The target is the DNA-binding domain of a LytTR family transcriptional regulator from a Chloroflexota bacterium, and the binder is a helical minibinder of 67 residues.

Target sequence: MKLDKFVVKPEPGKGVFLDLREIYYIEAEGDDCLFRTARKRRYRHIEPLNEVEARLPSPPFFRIHRSYIVNLNRARELRARGERDSEIKLDPPVNKVLPVSRTAYTELRKLLGI

Starting binder: SKEFYSEEFLELYRKQLQALEDKEKKGPVTLEDFAEIMAPLVEFDDEESLRNAYEDWKAGVFEEVLQ

Structure prediction before any mutation:
Amino acid sequence: MKLDKFVVKPEPGKGVFLDLREIYYIEAEGDDCLFRTARKRRYRHIEPLNEVEARLPSPPFFRIHRSYIVNLNRARELRARGERDSEIKLDPPVNKVLPVSRTAYTELRKLLGI
Amino acid sequence: SKEFYSEEFLELYRKQLQALEDKEKKGPVTLEDFAEIMAPLVEFDDEESLRNAYEDWKAGVFEEVLQ
């Protein structure tokens, strides 16, 4: 059985079970990270982003930037903005626009066959 | 596609879209109206995200989630 949830730990000894489908993106915050769903802007998790990246299914979770992991099942649009700038726009109702690093953009296009 | 959403989420999503449609029948839906109606479904990260959502709703993008 595959667990469809990630356990977010705002402090040692406490866990909040988040449905993977509800996660839009994850943002680095110092040695911690913040999980973003539609109804609540953030759930704090006591691990850094690289640790979280290693534990998430990939795909659909993808490291797009040193500061962001995105759920590609919540991505609506990938676009180049200028010479070196790329962005992902997330699905309704969040509609957040996140930067994509040049390296991640190249890798993402290979992953998606585009 | 809808298969990547919980039924609970989709039910709330449809409810708020219906509320927007009902409001629009009575007159233009302002950004303030949109934000108020959407509040049970989403807490926007910033002003840009709110405006992006508002424009996407007007463009029919919110309905595409249900396809």

The site centres on two target loops, one carrying A38, R39 and K40, the other P92, P93 and N95. Around them lies a mostly basic rim, including R36, R42, R74, R76, K89 and K96, with acidic E22 to one side. All structures and binding effects described here were computed, and none was measured. Each mutant was compared with its parent, the best design up to that point.

## Mutant 1: E43→D

Binder loop residue E43 hydrogen-bonded to target R36, A38 and R41. Once E43→D was introduced, the predicted interaction weakened, and the mutation was dropped. D43 traded those partners for target K40 and R42, so the shorter side chain may have shifted the loop.

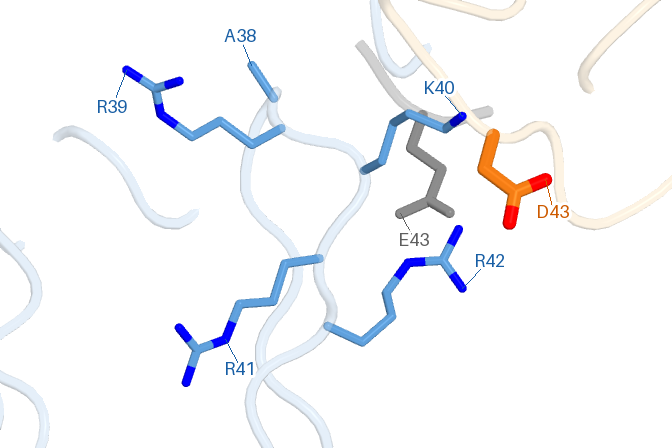
E43→D near target A38, R39, K40, R41 and R42, with the old side chain gray, the new one orange and target residues blue. Dashes in these pictures mark polar contacts in a single prediction; some don't hold up in repeat predictions, and the text doesn't count them.

## Mutant 2: F62→W

F62, in the binder's fourth helix, rested on target P92 and P93. The thing to know about F62→W is that it weakened predicted binding, so it was set aside. Tryptophan kept both prolines, but binder L41 lost target P93 and binder V42 lost target A38. The larger ring perhaps disturbed how this parent sat.

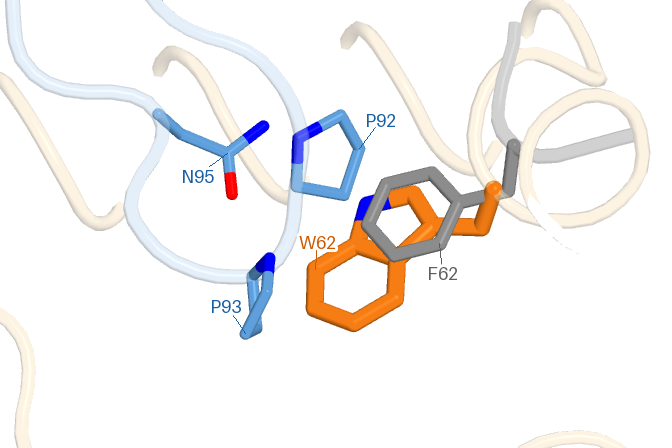
F62→W beside target P92, P93 and N95.

## Mutant 3: L41→Y and V42→T

L41, in the binder's second helix, touched target P93, while V42 in the following loop touched both A38 and P93. For L41→Y with V42→T, the computed call was improved binding, and this became the parent.

T42 hydrogen-bonded to target R36 and the A38 backbone, whereas Y41 only grazed the target. Binder F9 and Y13 picked up target A38 and P93, respectively. Threonine adds a hydroxyl at about valine's size, which plausibly suits this polar edge, but neither mutation was tested alone.

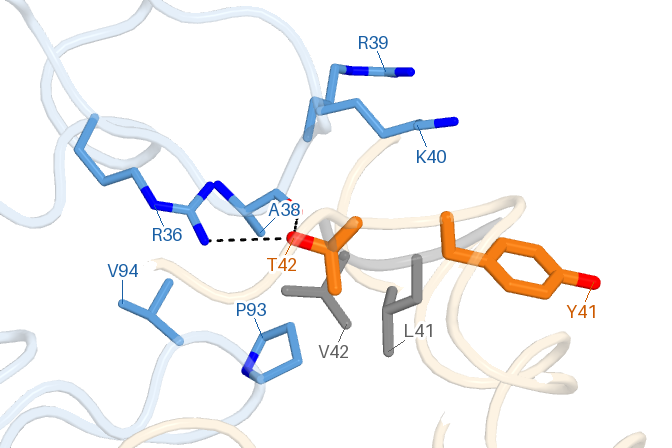
V42→T and L41→Y with target R36, A38, R39, K40, P93 and V94.

## Mutant 4: A39→K, E43→D and F62→W

The backbone of A39, in the binder's second helix, bonded to target K40. Binder E43 now touched target R36, K40 and R42, and F62 lay on the target prolines. When A39→K, E43→D and F62→W were modelled together, the complex was stabilized, and all three were carried forward.

K39 and W62 kept the old contacts, while D43 formed a salt bridge with target K40. Two of these mutations had lost individually in the starting design, so either the lysine or the changes at binder positions 41 and 42 may have altered their effect.

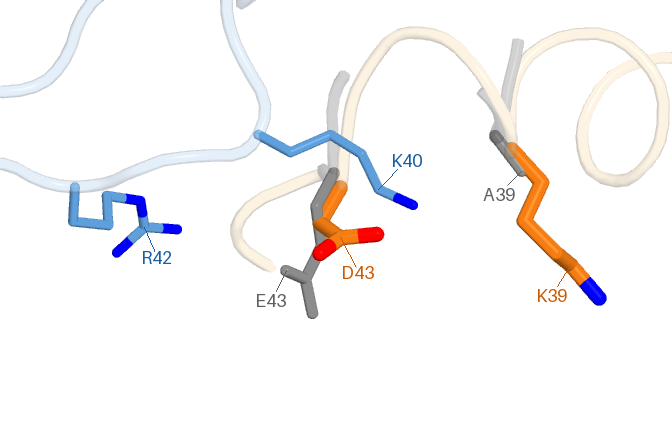
E43→D and A39→K near target K40 and R42.

## Mutant 5: F9→R, D45→I and A53→Q

F9, in the binder's first helix, lay against target A38 and P93. Loop residue D45 hydrogen-bonded to target Y25 and paired with R36 and R42, and the binder's third-helix A53 touched target N95. Once F9→R, D45→I and A53→Q were introduced, predicted binding weakened sharply, and the parent stayed.

No reliable pose emerged. Putting a charge on a nonpolar patch and removing an acid from between arginines could both be costly.

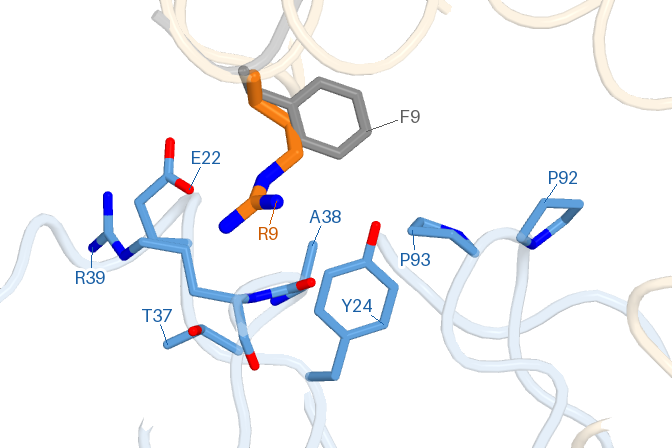
F9→R laid onto the parent's pose, near target E22, Y24, A38 and P93.

## Mutant 6: F4→T and F9→E

F4, in the binder's N-terminal loop, touched target N73 and bonded through its backbone to R74. Binder F9 covered target A38 and P93. Together, F4→T and F9→E greatly weakened the predicted interaction and were discarded.

T4 kept only the backbone bond. E9 found a salt bridge with target R74 but sat close to target E22, as did binder E8. Lost nonpolar contact and charge repulsion probably outweighed the new pairing.

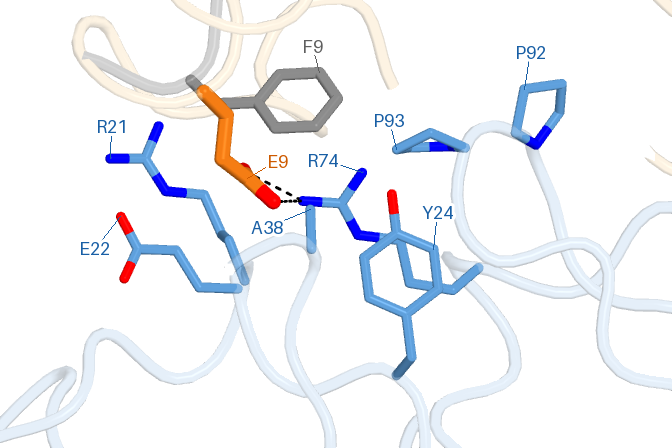
F9→E among target E22, A38, R74 and P93.

## Mutant 7: F4→W and S6→E

In the same binder loop, F4 contacted target N73 and R74, and S6 hydrogen-bonded to target E22. For F4→W with S6→E, the prediction was weaker binding than the parent, which was retained.

W4 found no lasting contact, and E6 turned to a salt bridge with target R21. The indole may have fitted poorly, or the acid may have been a bad neighbour for target E22.

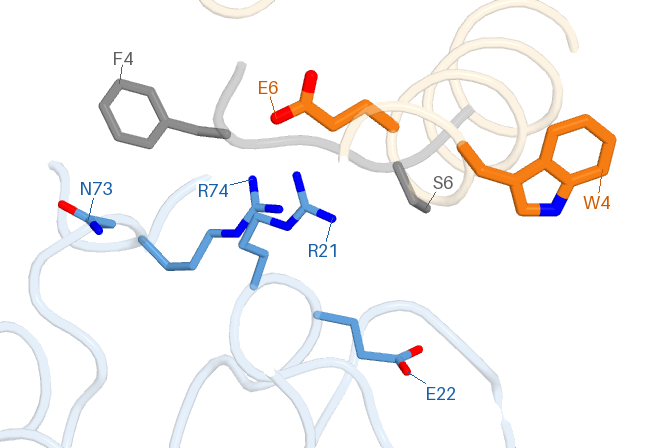
S6→E and F4→W with target R21, E22, N73 and R74.

## Mutant 8: E8→D, D43→N and D45→A

These binder acids all made salt bridges: first-helix E8 with target R39, D43 with K40, and D45 with R36 and R42. When E8→D, D43→N and D45→A were modelled, the complex was severely destabilized, and none was kept.

The binder could not be placed with confidence. Neutralizing a loop that faces basic residues is a likely cause, though the individual effects cannot be separated.

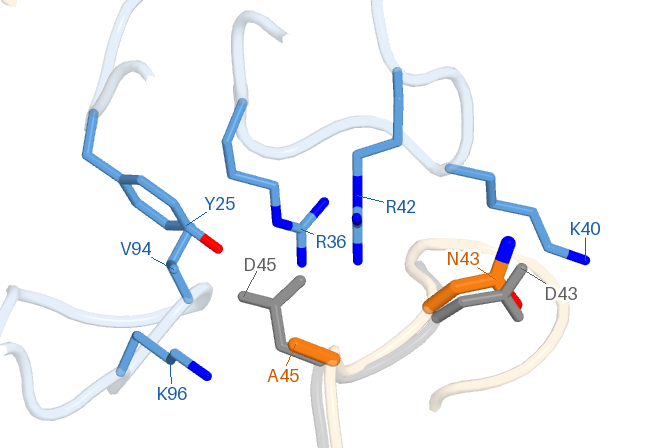
D45→A and D43→N laid onto the parent's pose, near target Y25, R36, K40, R42 and K96.

## Mutant 9: Q16→M

Q16, in the binder's first helix, only brushed target P93. Once Q16→M was introduced, the predicted interaction strengthened, giving a new parent.

M16 settled against that proline, and binder L12 reached target A38. A flexible nonpolar side chain probably covers a proline ring better than an amide does. The gain came even though binder T42 lost its bond to target R36 and binder E8 approached target E22.

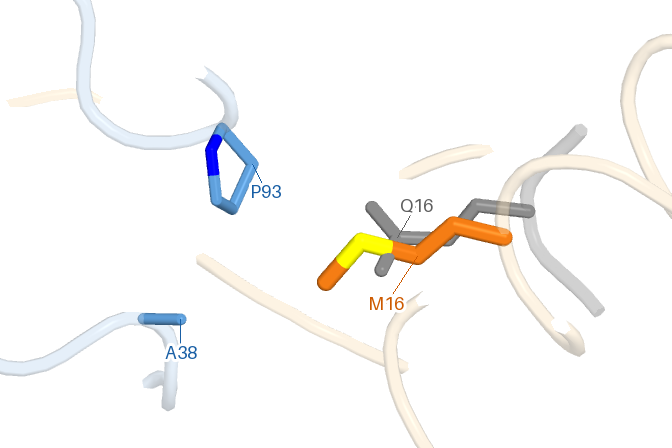
Q16→M beside target A38 and P93.

## Mutant 10: W62→L

Binder W62 lay across target P92 and P93. The thing to know about W62→L is that it weakened predicted binding drastically, so tryptophan stayed. There was no trustworthy pose to inspect. Phenylalanine and tryptophan had both held this contact, which suggests that the prolines need an aromatic face.

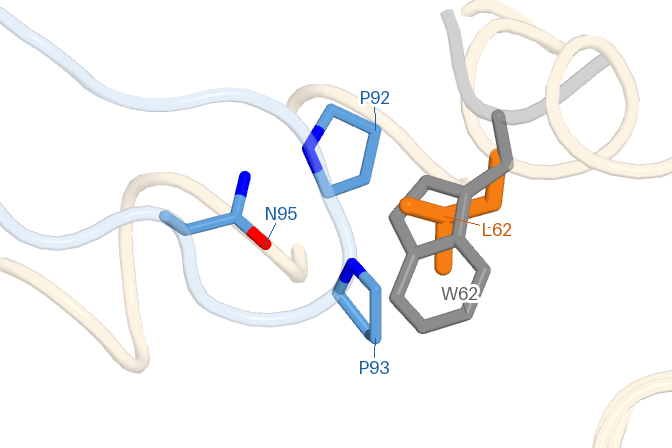
W62→L with target P92, P93 and N95.

## Mutant 11: F9→I and K15→E

In the binder's first helix, F9 now rested on target A38, and K15 had no steady partner. For F9→I with K15→E, the computed call was much weaker binding, and the parent stood.

I9 lay against target E22 instead. Binder Y5 lost its backbone bond to target R21, and binder V65 left target P92, suggesting a shift across the interface.

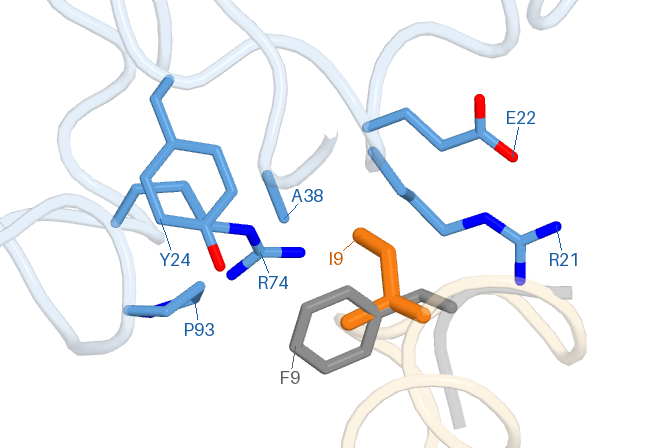
F9→I near target R21, E22, A38 and P93.

## Mutant 12: F9→I

Here only binder F9, on target A38, was changed. When F9→I was modelled alone, the complex was strongly destabilized, and phenylalanine was retained.

I9 again moved to target E22, with the same losses at binder Y5 and V65. This mutation was therefore enough for a large predicted loss, probably because branched isoleucine cannot reproduce the reach and flatness of the ring.

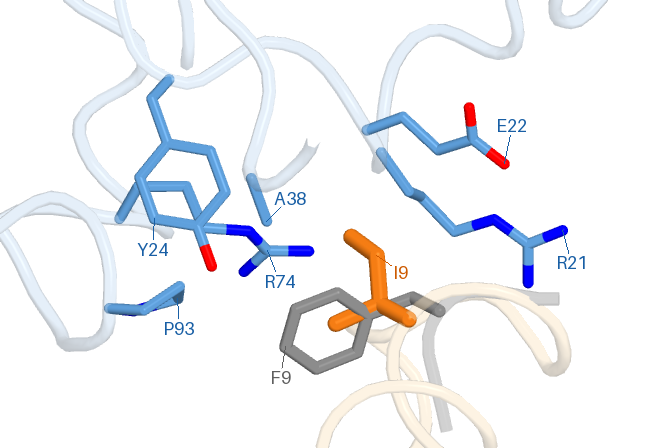
F9→I with target R21, E22, Y24, A38, R74 and P93.

## Mutant 13: F4→G and F9→I

Binder F4 leaned on target N73, and binder F9 on target A38. Once F4→G and F9→I were introduced, predicted binding fell steeply, and the pair was dropped. G4 preserved the backbone bond to target R74, which needs no side chain. I9 met target E22 and could account for the loss by itself.

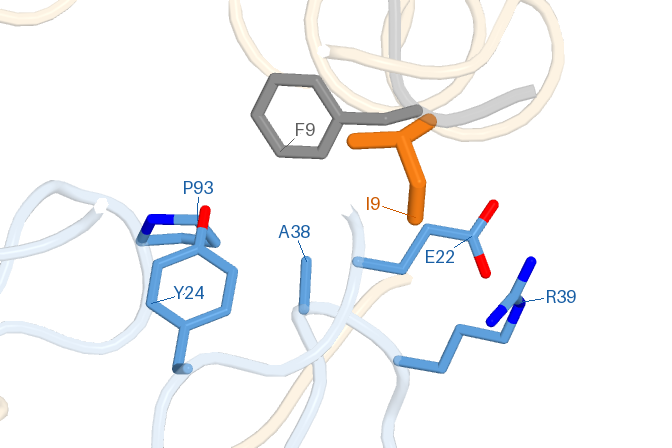
F9→I near target E22, Y24, A38, R39 and P93.

## Mutant 14: V65→L

V65, in the binder's fourth helix, touched target P92. V65→L left the predicted interaction about the same, so the parent stayed. Leucine touched target D91 instead, apparently exchanging one peripheral contact for a comparable one.

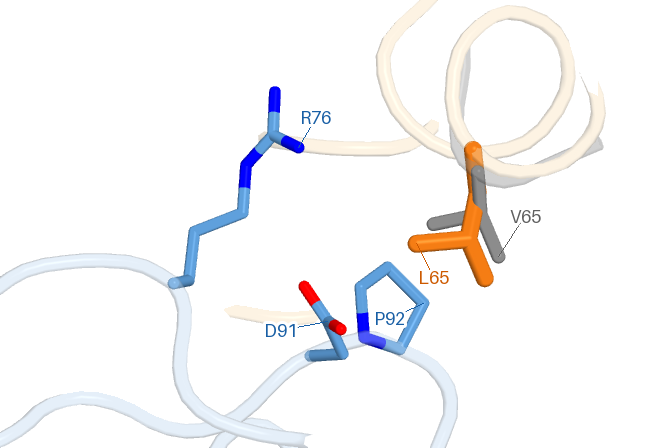
V65→L beside target R76, D91 and P92.

## Mutant 15: F4→G, F9→I and K15→E

Binder F4 and F9 lay on target N73 and A38, respectively, while binder K15 had no lasting contact. For F4→G, F9→I and K15→E, the prediction was far weaker binding, and none was adopted. G4 held the backbone bond, E15 stayed free and I9 went to target E22, much as with F9→I alone.

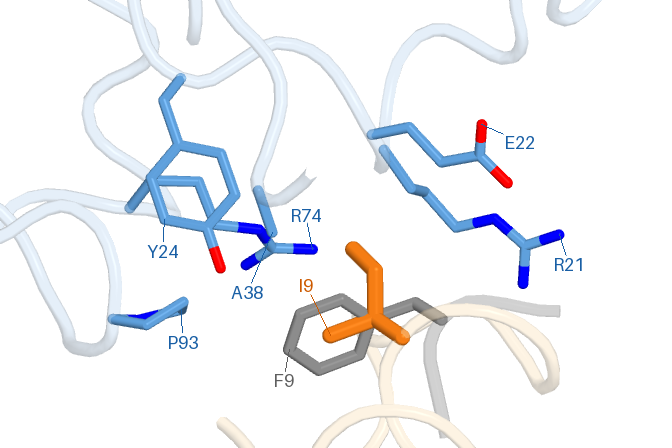
F9→I among target R21, E22, A38 and R74.

## Mutant 16: Y41→Q

Binder Y41 only skimmed target A38, R39 and K40. When Y41→Q was modelled, the complex was destabilized, and tyrosine stayed. Glutamine skimmed the same residues, so the contacts do not explain the difference.

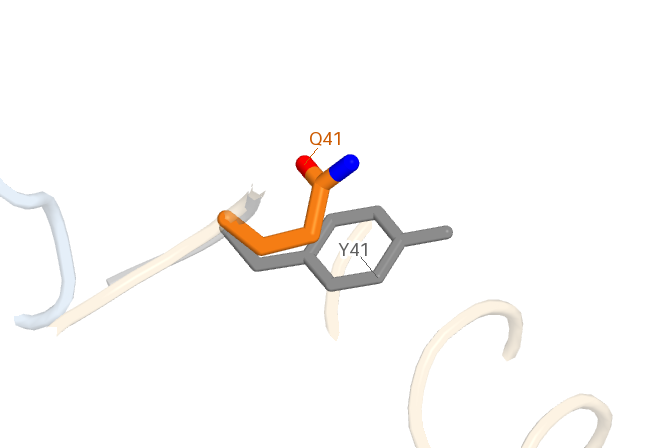
Y41→Q, with no target residue close enough to be drawn.

## Mutant 17: Y13→L and K15→E

In the binder's first helix, Y13 covered target P92 and P93, while K15 was unengaged. Once Y13→L and K15→E were introduced, the predicted interaction weakened, and the parent was kept.

Neither new residue held a steady contact, and binder V65 lost target P92. Removing a ring from the prolines is the likelier cause, although neither mutation was isolated.

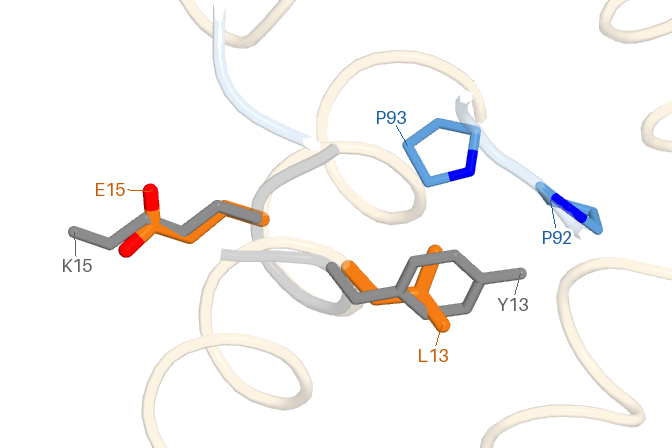
Y13→L and K15→E with target P92 and P93.

## Mutant 18: F9→I and E36→K

Binder F9 touched target A38, whereas E36 in the binder's second helix had no stable target partner. Together, F9→I and E36→K greatly weakened predicted binding and were discarded. K36 found no partner either, and I9 again sat on target E22, so the missing phenyl ring probably dominated.

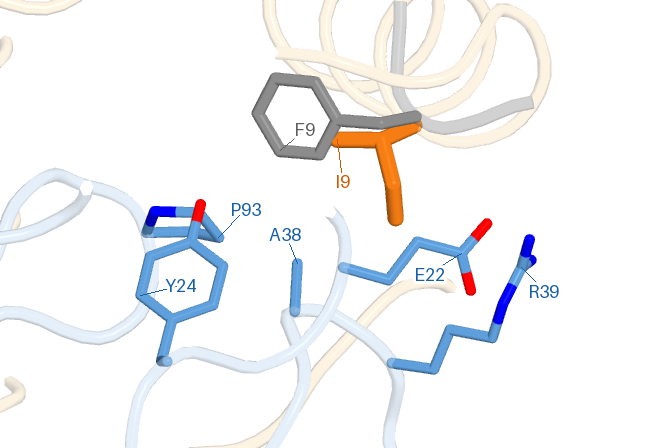
F9→I beside target E22, Y24, A38, R39 and P93.

## The overall best design

Mutant 9 was the best design, carrying Q16→M, A39→K, L41→Y, V42→T, E43→D and F62→W. Its predicted binding was far better than that of the starting design, and its interface was modelled with confidence.

Final sequence: SKEFYSEEFLELYRKMLQALEDKEKKGPVTLEDFAEIMKPYTDFDDEESLRNAYEDWKAGVWEEVLQ

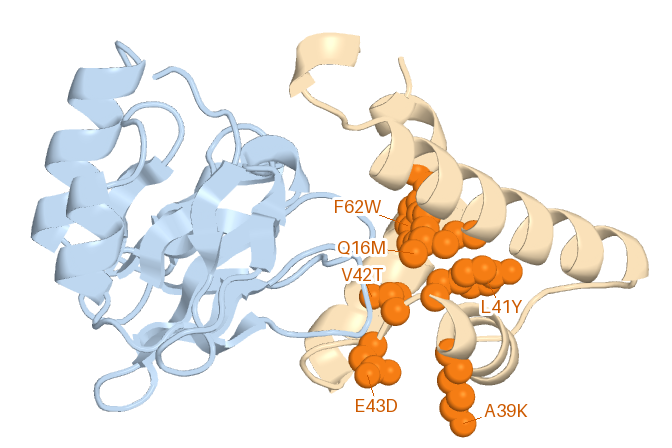
The final complex, with the target pale blue, the binder pale orange and the side chains that differ from the start as orange spheres.

## What this target wants

The predictions favor nonpolar cover over target A38, P92 and P93. On the binder, that means phenylalanine at 9, methionine at 16, an aromatic ring at 62 and probably tyrosine at 13, while 65 accepts valine or leucine.

Around that centre, they favor binder acids facing the basic rim, with D43 near target K40 and D45 between target R36 and R42. Binder D46, D56 and E64 also formed salt bridges but were never varied. Binder T42 and S6 offer small hydrogen-bonding groups, and tyrosine is preferred to glutamine at 41. K39, D43 and W62 improved on their predecessors only as a set, so their benefit may not transfer to another background.

The changes to avoid are replacing the central aromatics with aliphatic or charged side chains, neutralizing the acidic loop, and adding acids near target E22.